# Supplementary Note: Sequential mutations in a minibinder against a probable nicotinate-nucleotide adenylyltransferase

## Target and site

The target is a probable nicotinate-nucleotide adenylyltransferase from an unclassified member of the Elusimicrobiota; the sequence may be one domain of it. Enzymes of this family take part in NAD synthesis.

Target sequence: MKIGLFGGTFNPIHHGHLIIAESARSYFRLDQVFFVPSGKPPHKPGIPIASKEHRLRMVKMAIKDNPYFSASDYELKKTGMTYTFDTIQHFKNTKPGDELYFIMGLELLLEINSWKKGDNILDECKFLVGLKPNFSTSHIPDKIKNKVKFFHIPFIDVSSTLLRGYLSRNVSLRYLTPENVRKYISKNRLYRE

The site combines a helical stretch (H15, L18, I19, E22, S23, R25, S26) with loops around D65, P154 to D157 and R169 to T177. Greasy and aromatic residues such as I19, F155 and Y175 therefore sit beside charged ones such as E22, D65 and R169.

The binder is a 63-residue minibinder with an N-terminal loop and two helices that contact the target.

Starting design: QDIDYSAFTDEDLRHLREQYDQIDRYLKRTAGSGGESPSERFIREKLEELRADIKTILEKASQ

Folding the sequences together gives this model.
């Protein structure tokens, strides 16, 4: 099978995540996309982080209507820091007959040299990089550019950073996340205070 | 219903207007008579939902 991996903090998952994943699935004809919530997201002062259990549940709720999306708790069961390289190795070992693809936005590709293994991680599976309208690849070194596949996504400026900015001002998330996720956030009082 | 439309700042509303316009242009640019895959429909429907939600916010926040 062709398996997409979509890693992220998902704090919370939002419509932008769903659109990126489905765009990659459609363009590259993936059979399944696994959403892989981060077990230990980066700490940012003043920004609330929902527990790993809450983040996983919200991911499962958000993907419920798409039979080609699944959630993995792999990174949530680990102690300490999780690295994308180790996640890729895990899926290689547990799915040895499957072809693995890693889905990311362009902004993460620009930071690839700070990752475990640096740009050598791009040799570990096929990397699929989403391009928002008006984003240029001209500043990406040819070495990196030649190791990945690009695909176009609709412009959606819905990001976890935007959502957390709204949360810090107590602005509602109702229009940025699926309805069942919004109701879950409200019921559990997530991202308050 | 817990939406406090007065909590949106002018900066928030400018950002939402920009997002509305970008989504609207994409939907108009990709509207066509050709066949639409199930994945393309999923994306279009999600974008239409987002556009409608933003429009409601912009209308109610301006009251």
């Amino acid at each position: 099978m062709k398996i997409g991996l979509f890693g992220g903090t998902f704090n919370p998952i939002h419509h932008g995540h769903l659109i990126i994943a489905e765009s990659a699935r459609s363009y590259f004809r993936l059979d399944q996309v696994f959403f892989v919530p981060s077990g230990k997201p980066p700490h940012k002062p003043g920004i609330p982080i929902a527990s790993k259990e809450h983040r996983l549940r919200m991911v499962k709720m958000a993907i419920k209507d798409n039979p080609y999306f699944s959630a993995s708790d792999y990174e949530l069961k680990k102690t300490g820091m999780t690295y994308t390289f180790d996640t890729i190795q895990h899926f290689k070992n547990t799915k040895p007959g499957d072809e693995l693809y890693f889905i990311m936005g362009l902004e993460l590709l620009l930071e690839i040299n700070s990752w475990k293994k640096g740009d050598n991680i791009l040799d570990e599976c096929k990397f699929l990089v989403g391009l928002k309208p008006n984003f240029s690849t001209s500043h990406i070194p040819d070495k990196i550019k030649n190791k990945v596949k690009f695909f176009h996504i609709p412009f959606i400026d819905v990001s976890s950073t935007l959502l957390r900015g709204y949360l810090s001002r107590n602005v509602s998330l109702r229009y940025l996340t699926p309805e069942n996720v919004r109701k879950y956030i409200s019921k559990n009082r997530l991202y308050r205070e | 219903q817990d939406i406090d439309y007065s909590a949106f700042t002018d900066e928030d509303l400018r950002h939402l207007r920009e997002q509305y316009d970008q989504i609207d242009r994409y939907l108009k640019r990709t509207a066509g008579s050709g066949g639409e895959s199930p994945s393309e429909r999923f994306i279009r429907e999600k974008l239409e939902e987002l556009r409608a939600d933003i429009k409601t916010i912009l209308e109610k926040a301006s009251q």

All structures and binding effects described here are inferred by computation, not observed in experiments. Each trial is compared with the current lead, which at first is the starting design.

## Trial 1: F8M

The mutation F8M, in the binder's N-terminal loop, scores far below the current lead, which stays unchanged. In the lead, F8 packs against target V171. The variant gives no reliable pose, so its new contacts cannot be read. A plausible reason is the loss of the flat aromatic ring.

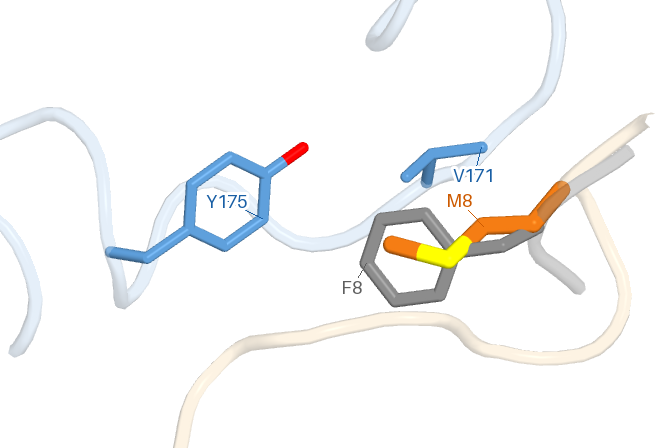
Binder F8M near target V171 and Y175, with the old side chain in gray, the new one in orange and the target's residues in blue. These views use one predicted model apiece and draw its polar contacts as dashes; the text goes by what most predictions agree on, which may be fewer bonds.

## Trial 2: L16F, I43G, K46L and I57P

Together, L16F, I43G, K46L and I57P are predicted to bind far worse, and the lead is kept. L16 and I57 both pack on target Y175, I43 on E22 and S23, and K46 on I19. No trustworthy placement emerges for the variant. Proline at 57 probably disturbs helix 2, but the trial cannot separate the four effects.

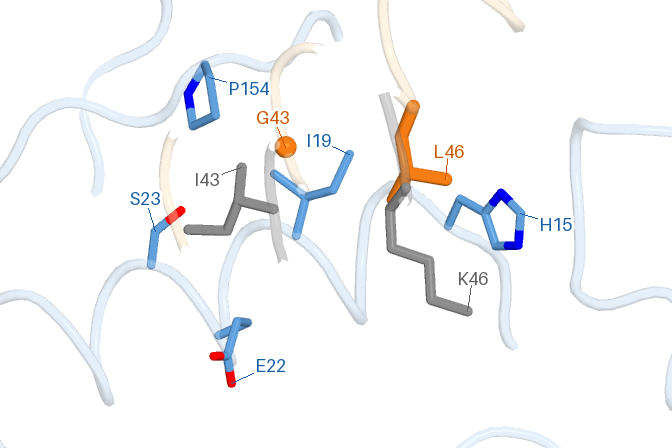
Binder K46L and I43G, drawn with target H15, I19, E22, S23 and P154.

## Trial 3: L47W

With L47W, predicted affinity decreases greatly, so the starting design remains the lead. L47, on helix 2, packs between target I19 and P154. The model finds no dependable arrangement for W47. Tryptophan is much larger than leucine, and its bulk may not fit here.

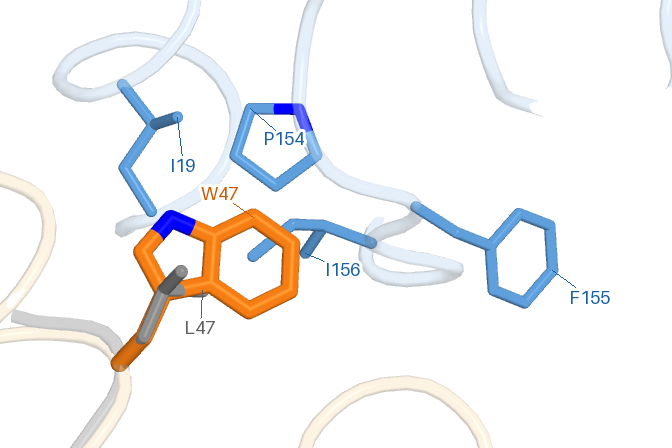
Binder L47W, laid onto the earlier design's pose, near target I19, P154, F155 and I156.

## Trial 4: I3W, H15T, F42M and I43P

The set I3W, H15T, F42M and I43P underperforms the lead in silico and is not adopted. Before the change, I3 packs on target S172 and R174, F42 on E22, and I43 on E22 and S23, while binder H15 has no steady contact. The variant's pose is too uncertain to interpret. Proline within helix 2 is a likely liability, though no single mutation can be blamed.

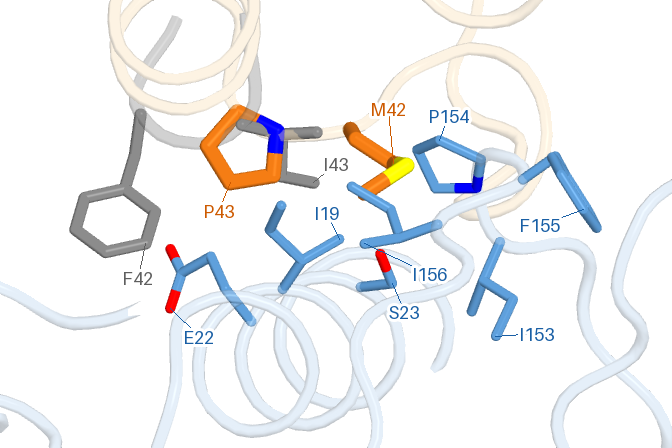
Binder F42M and I43P, laid onto the earlier pose, facing target I19, E22, S23 and P154.

## Trial 5: F42Y

F42Y outperforms the lead in silico and is carried forward. F42, on helix 2, touches only target E22, whereas Y42 packs on E22, N66 and F69. Tyrosine keeps the aromatic ring and adds a polar hydroxyl, which may suit a spot where charged, polar and aromatic residues meet.

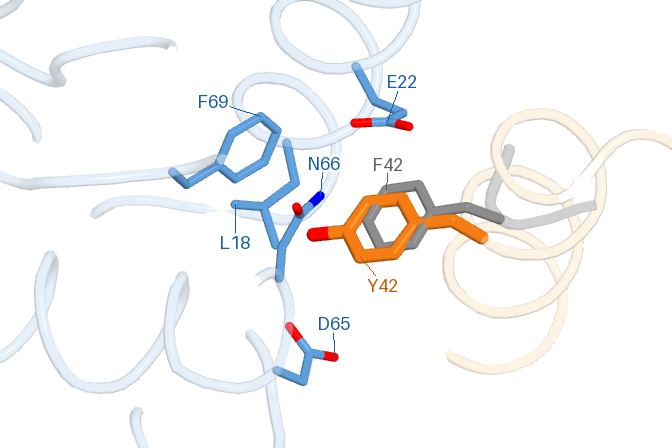
Binder F42Y among target L18, E22, D65, N66 and F69.

## Trial 6: A7V, F8L, D12N and I23L

Combining A7V, F8L, D12N and I23L makes the modelled interface deteriorate severely, and the lead with Y42 stands. In that lead, the backbone of A7 hydrogen-bonds to target R169, F8 packs on Y175, and D12 forms a salt bridge with R169; I23 has no steady contact. The variant yields no pose worth reading. D12N removes the negative charge opposite R169, a plausible cost that the trial does not isolate.

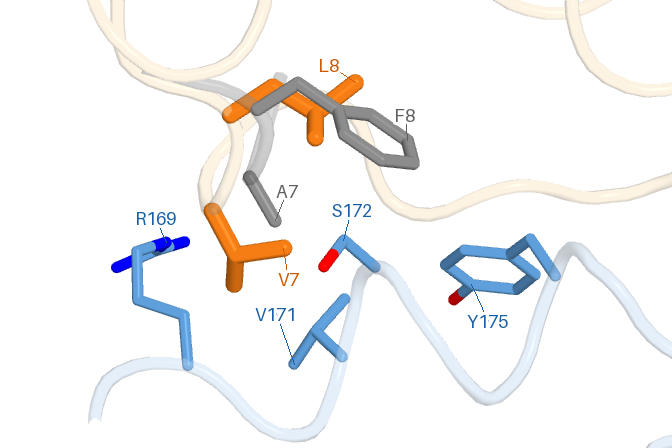
Binder A7V and F8L, laid onto the earlier pose, with target R169, V171, S172 and Y175.

## Trial 7: L47V

L47V leaves the predicted affinity essentially unchanged, so the lead keeps L47. The leucine packs on target I19 and I156; the shorter valine retains I19 only, while Y42 gains contact with L18. Both residues are greasy and modest in size, which may be why the swap is tolerated.

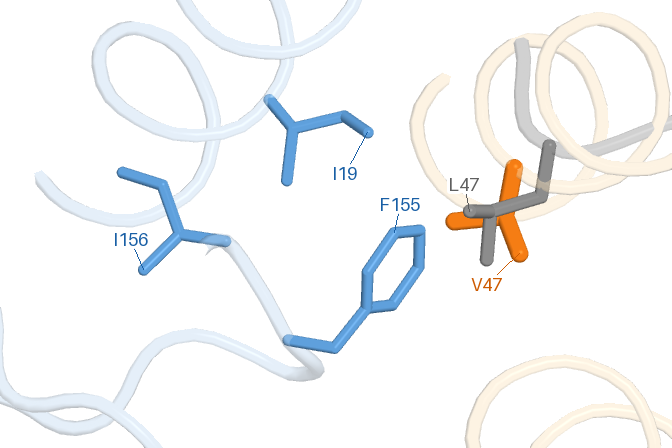
Binder L47V beside target I19, F155 and I156.

## Trial 8: I3S, D12I, K46Q and D53S

The group I3S, D12I, K46Q and D53S scores far below the lead and is set aside. The lead has I3 packed on target Y175 and three salt bridges: D12 with R169, K46 with D65, and D53 with R182. No convincing pose is recovered for the variant. Losing charge at D12 and K46 probably hurts, but the shares of the four mutations remain unknown.

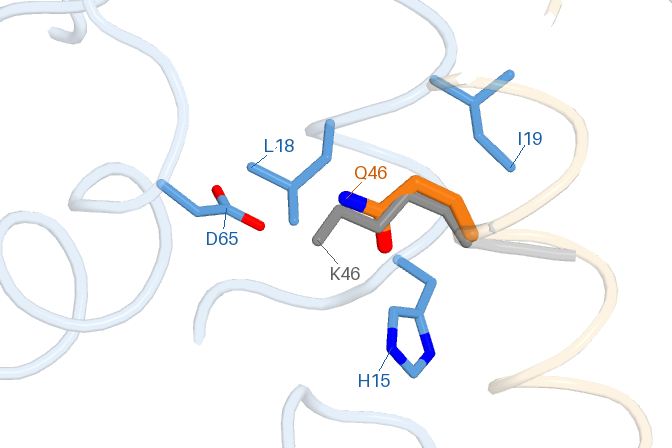
Binder K46Q, laid onto the earlier pose, near target H15, L18, I19 and D65.

## Trial 9: K46F

K46F, made alone, is predicted to bind far worse, and the lead does not change. K46 packs on target I19 and pairs with D65. Phenylalanine is greasy but uncharged, so it cannot keep that salt bridge, a likely reason for the drop. The variant's own contacts cannot be resolved with confidence.

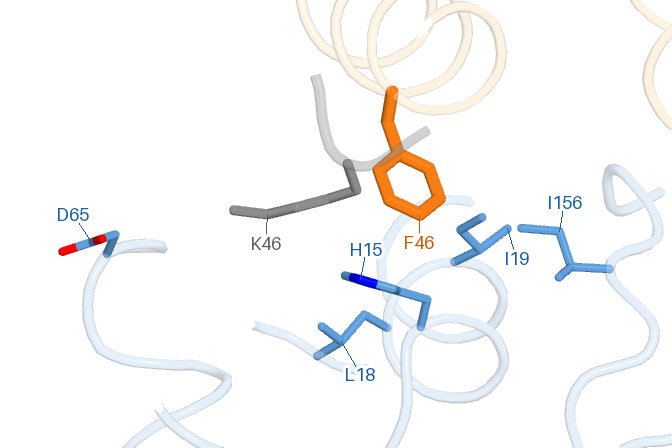
Binder K46F near target H15, L18, I19, D65 and I156.

## Trial 10: I3F, L47V, L50T and D53F

With I3F, L47V, L50T and D53F together, the modelled interface improves, and all four join the lead. F3 packs on target V171 and S172, V47 on P154, and T50 on I156. F53 gives up the D53 salt bridge with R182 but packs on Y166, V171, Y175 and L176. Other polar links disappear, including K46 with D65. The added aromatic packing may outweigh these losses. L47V alone is neutral in Trial 7, but the other three are not separated.

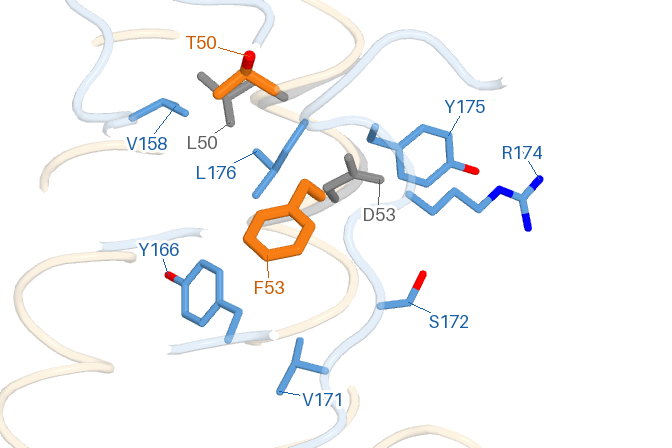
Binder D53F and L50T, with the old binder laid onto the new pose, near target Y166, V171, Y175 and L176.

## Trial 11: D4S, Q19I, I43S and F53Y

The combination D4S, Q19I, I43S and F53Y brings a large decrease in predicted affinity, and the lead holds. There, D4 makes only slight contact around target N170, the Q19 side chain hydrogen-bonds to the backbone of D157, I43 packs on E22, S23 and P154, and F53 sits against Y166, V171, Y175 and L176. The variant's pose is unreliable. Isoleucine cannot replace the side-chain hydrogen bond of Q19, one possible cause among four changes.

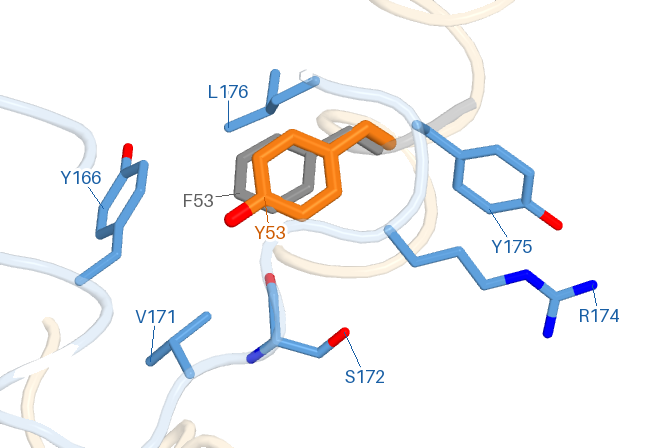
Binder F53Y, laid onto the earlier pose, with target Y166, V171, Y175 and L176.

## Trial 12: F8M

F8M, now tested in the newer lead, again scores below it and is not kept. F8 packs on target Y166 and V171; M8 has no steady contact, and F53 also loses V171. As in Trial 1, the missing aromatic ring is the simplest explanation.

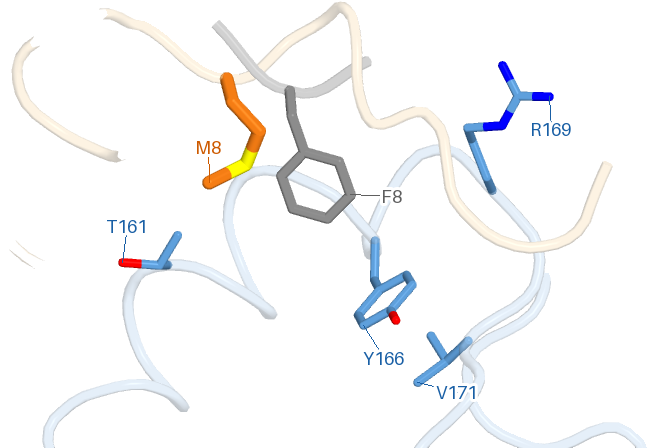
Binder F8M near target T161, Y166, R169 and V171.

## Trial 13: E18R

Reversing a charge on helix 1, E18R performs about as well as the lead in silico and is not carried forward. Neither E18 nor R18 makes steady contact with the target, which fits the flat result. Elsewhere, the backbone of D2 gains a hydrogen bond to target N170.

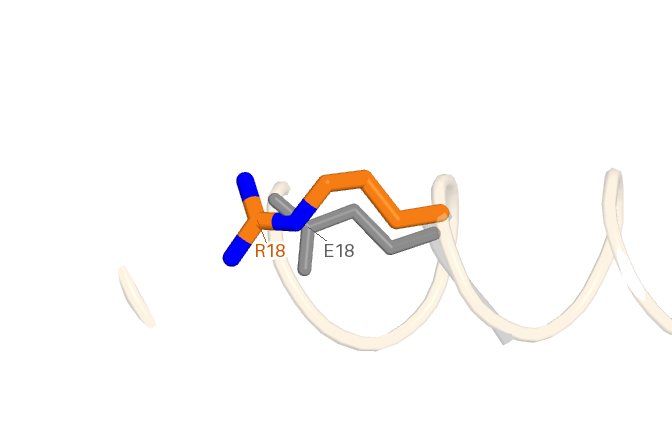
Binder E18R on helix 1, with no target residue close enough to be drawn.

## Trial 14: F8M, H15Y, K28N and A52Q

The set F8M, H15Y, K28N and A52Q is predicted to bind better than the lead, and all four mutations are carried forward. M8 keeps target Y166 but not V171. Binder H15 hydrogen-bonds to D157, and the side chain of Y15 bonds to that residue's backbone. Position 52 packs on Y175 before and after, and position 28 touches nothing steadily. K46 regains its salt bridge with D65, while Q19, Q22 and I43 each lose a contact. Since F8M alone lowers the prediction in this same lead, the gain probably depends on the other changes, but which of them matters is unresolved.

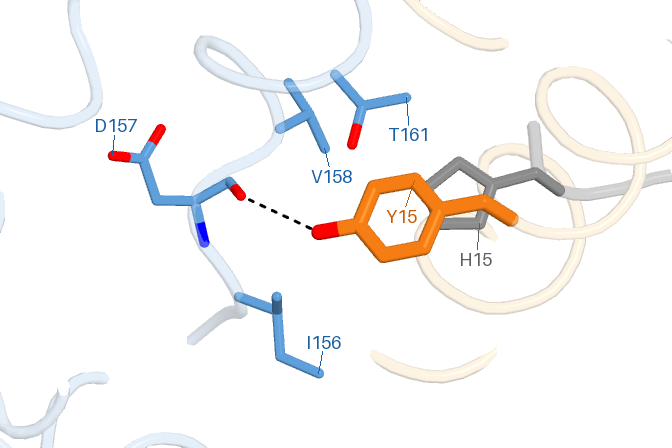
Binder H15Y near target I156, D157, V158 and T161.

## Trial 15: Y26L

Y26L is predicted to bind far worse than the lead and is rejected. Y26, on helix 1, packs on target P154. Leucine is greasy but lacks the aromatic ring, which often pairs well with proline; that loss may explain the result. No reliable pose shows where L26 would go.

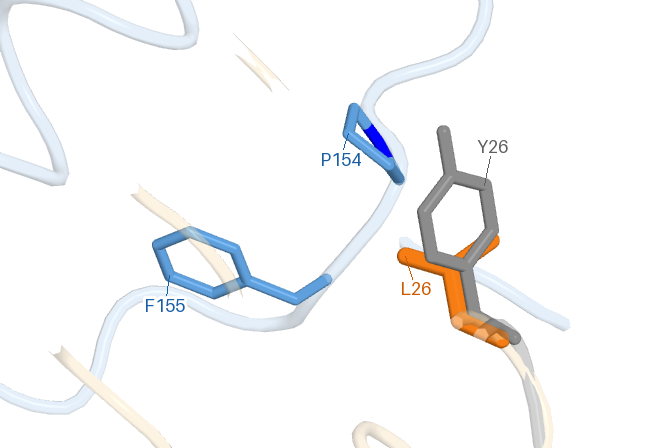
Binder Y26L, laid onto the earlier pose, beside target P154 and F155.

## Final design

The best design is the lead from Trial 14, predicted to bind far better than the starting design, with a confidently modelled interface.

Final sequence: QDFDYSAMTDEDLRYLREQYDQIDRYLNRTAGSGGESPSERYIREKVEETRQFIKTILEKASQ

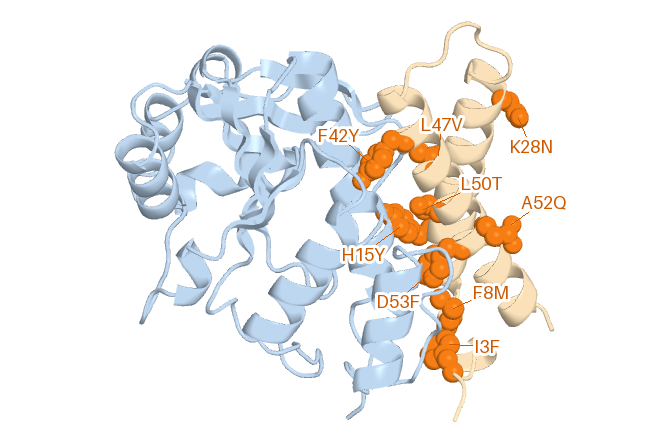
The whole final complex, with the target in pale blue, the binder in pale orange and the side chains that differ from the start as orange spheres.

## What this target wants from a binder

The predictions favor a binder that pairs aromatic and greasy packing with a few well-placed charges. The clearest lessons come from single mutations. Position 42 prefers tyrosine over phenylalanine, near target E22, N66 and F69. Position 46 needs lysine, which packs on I19 and pairs with D65; phenylalanine fails there, and the groups containing leucine or glutamine also fail. Position 26 favors tyrosine against P154. Position 47 accepts leucine or valine but not bulky tryptophan.

Other preferences are less certain. Phenylalanine at 3 and 53 arrives in a group that improves the prediction, where it packs around Y166, V171 and Y175. An acid at 12, facing R169 or Y166, and isoleucine at 43, near E22 and S23, look worth keeping, since every group that replaces them does worse. Tyrosine at 15 is promising but never tested alone.

Position 8 calls for caution: methionine is worse than phenylalanine in both solo trials, yet the final design carries it. Restoring F8 there is an untested option. The predictions advise against oversized side chains at 47 and uncharged ones at 46, and they give reason to be wary of proline within helix 2.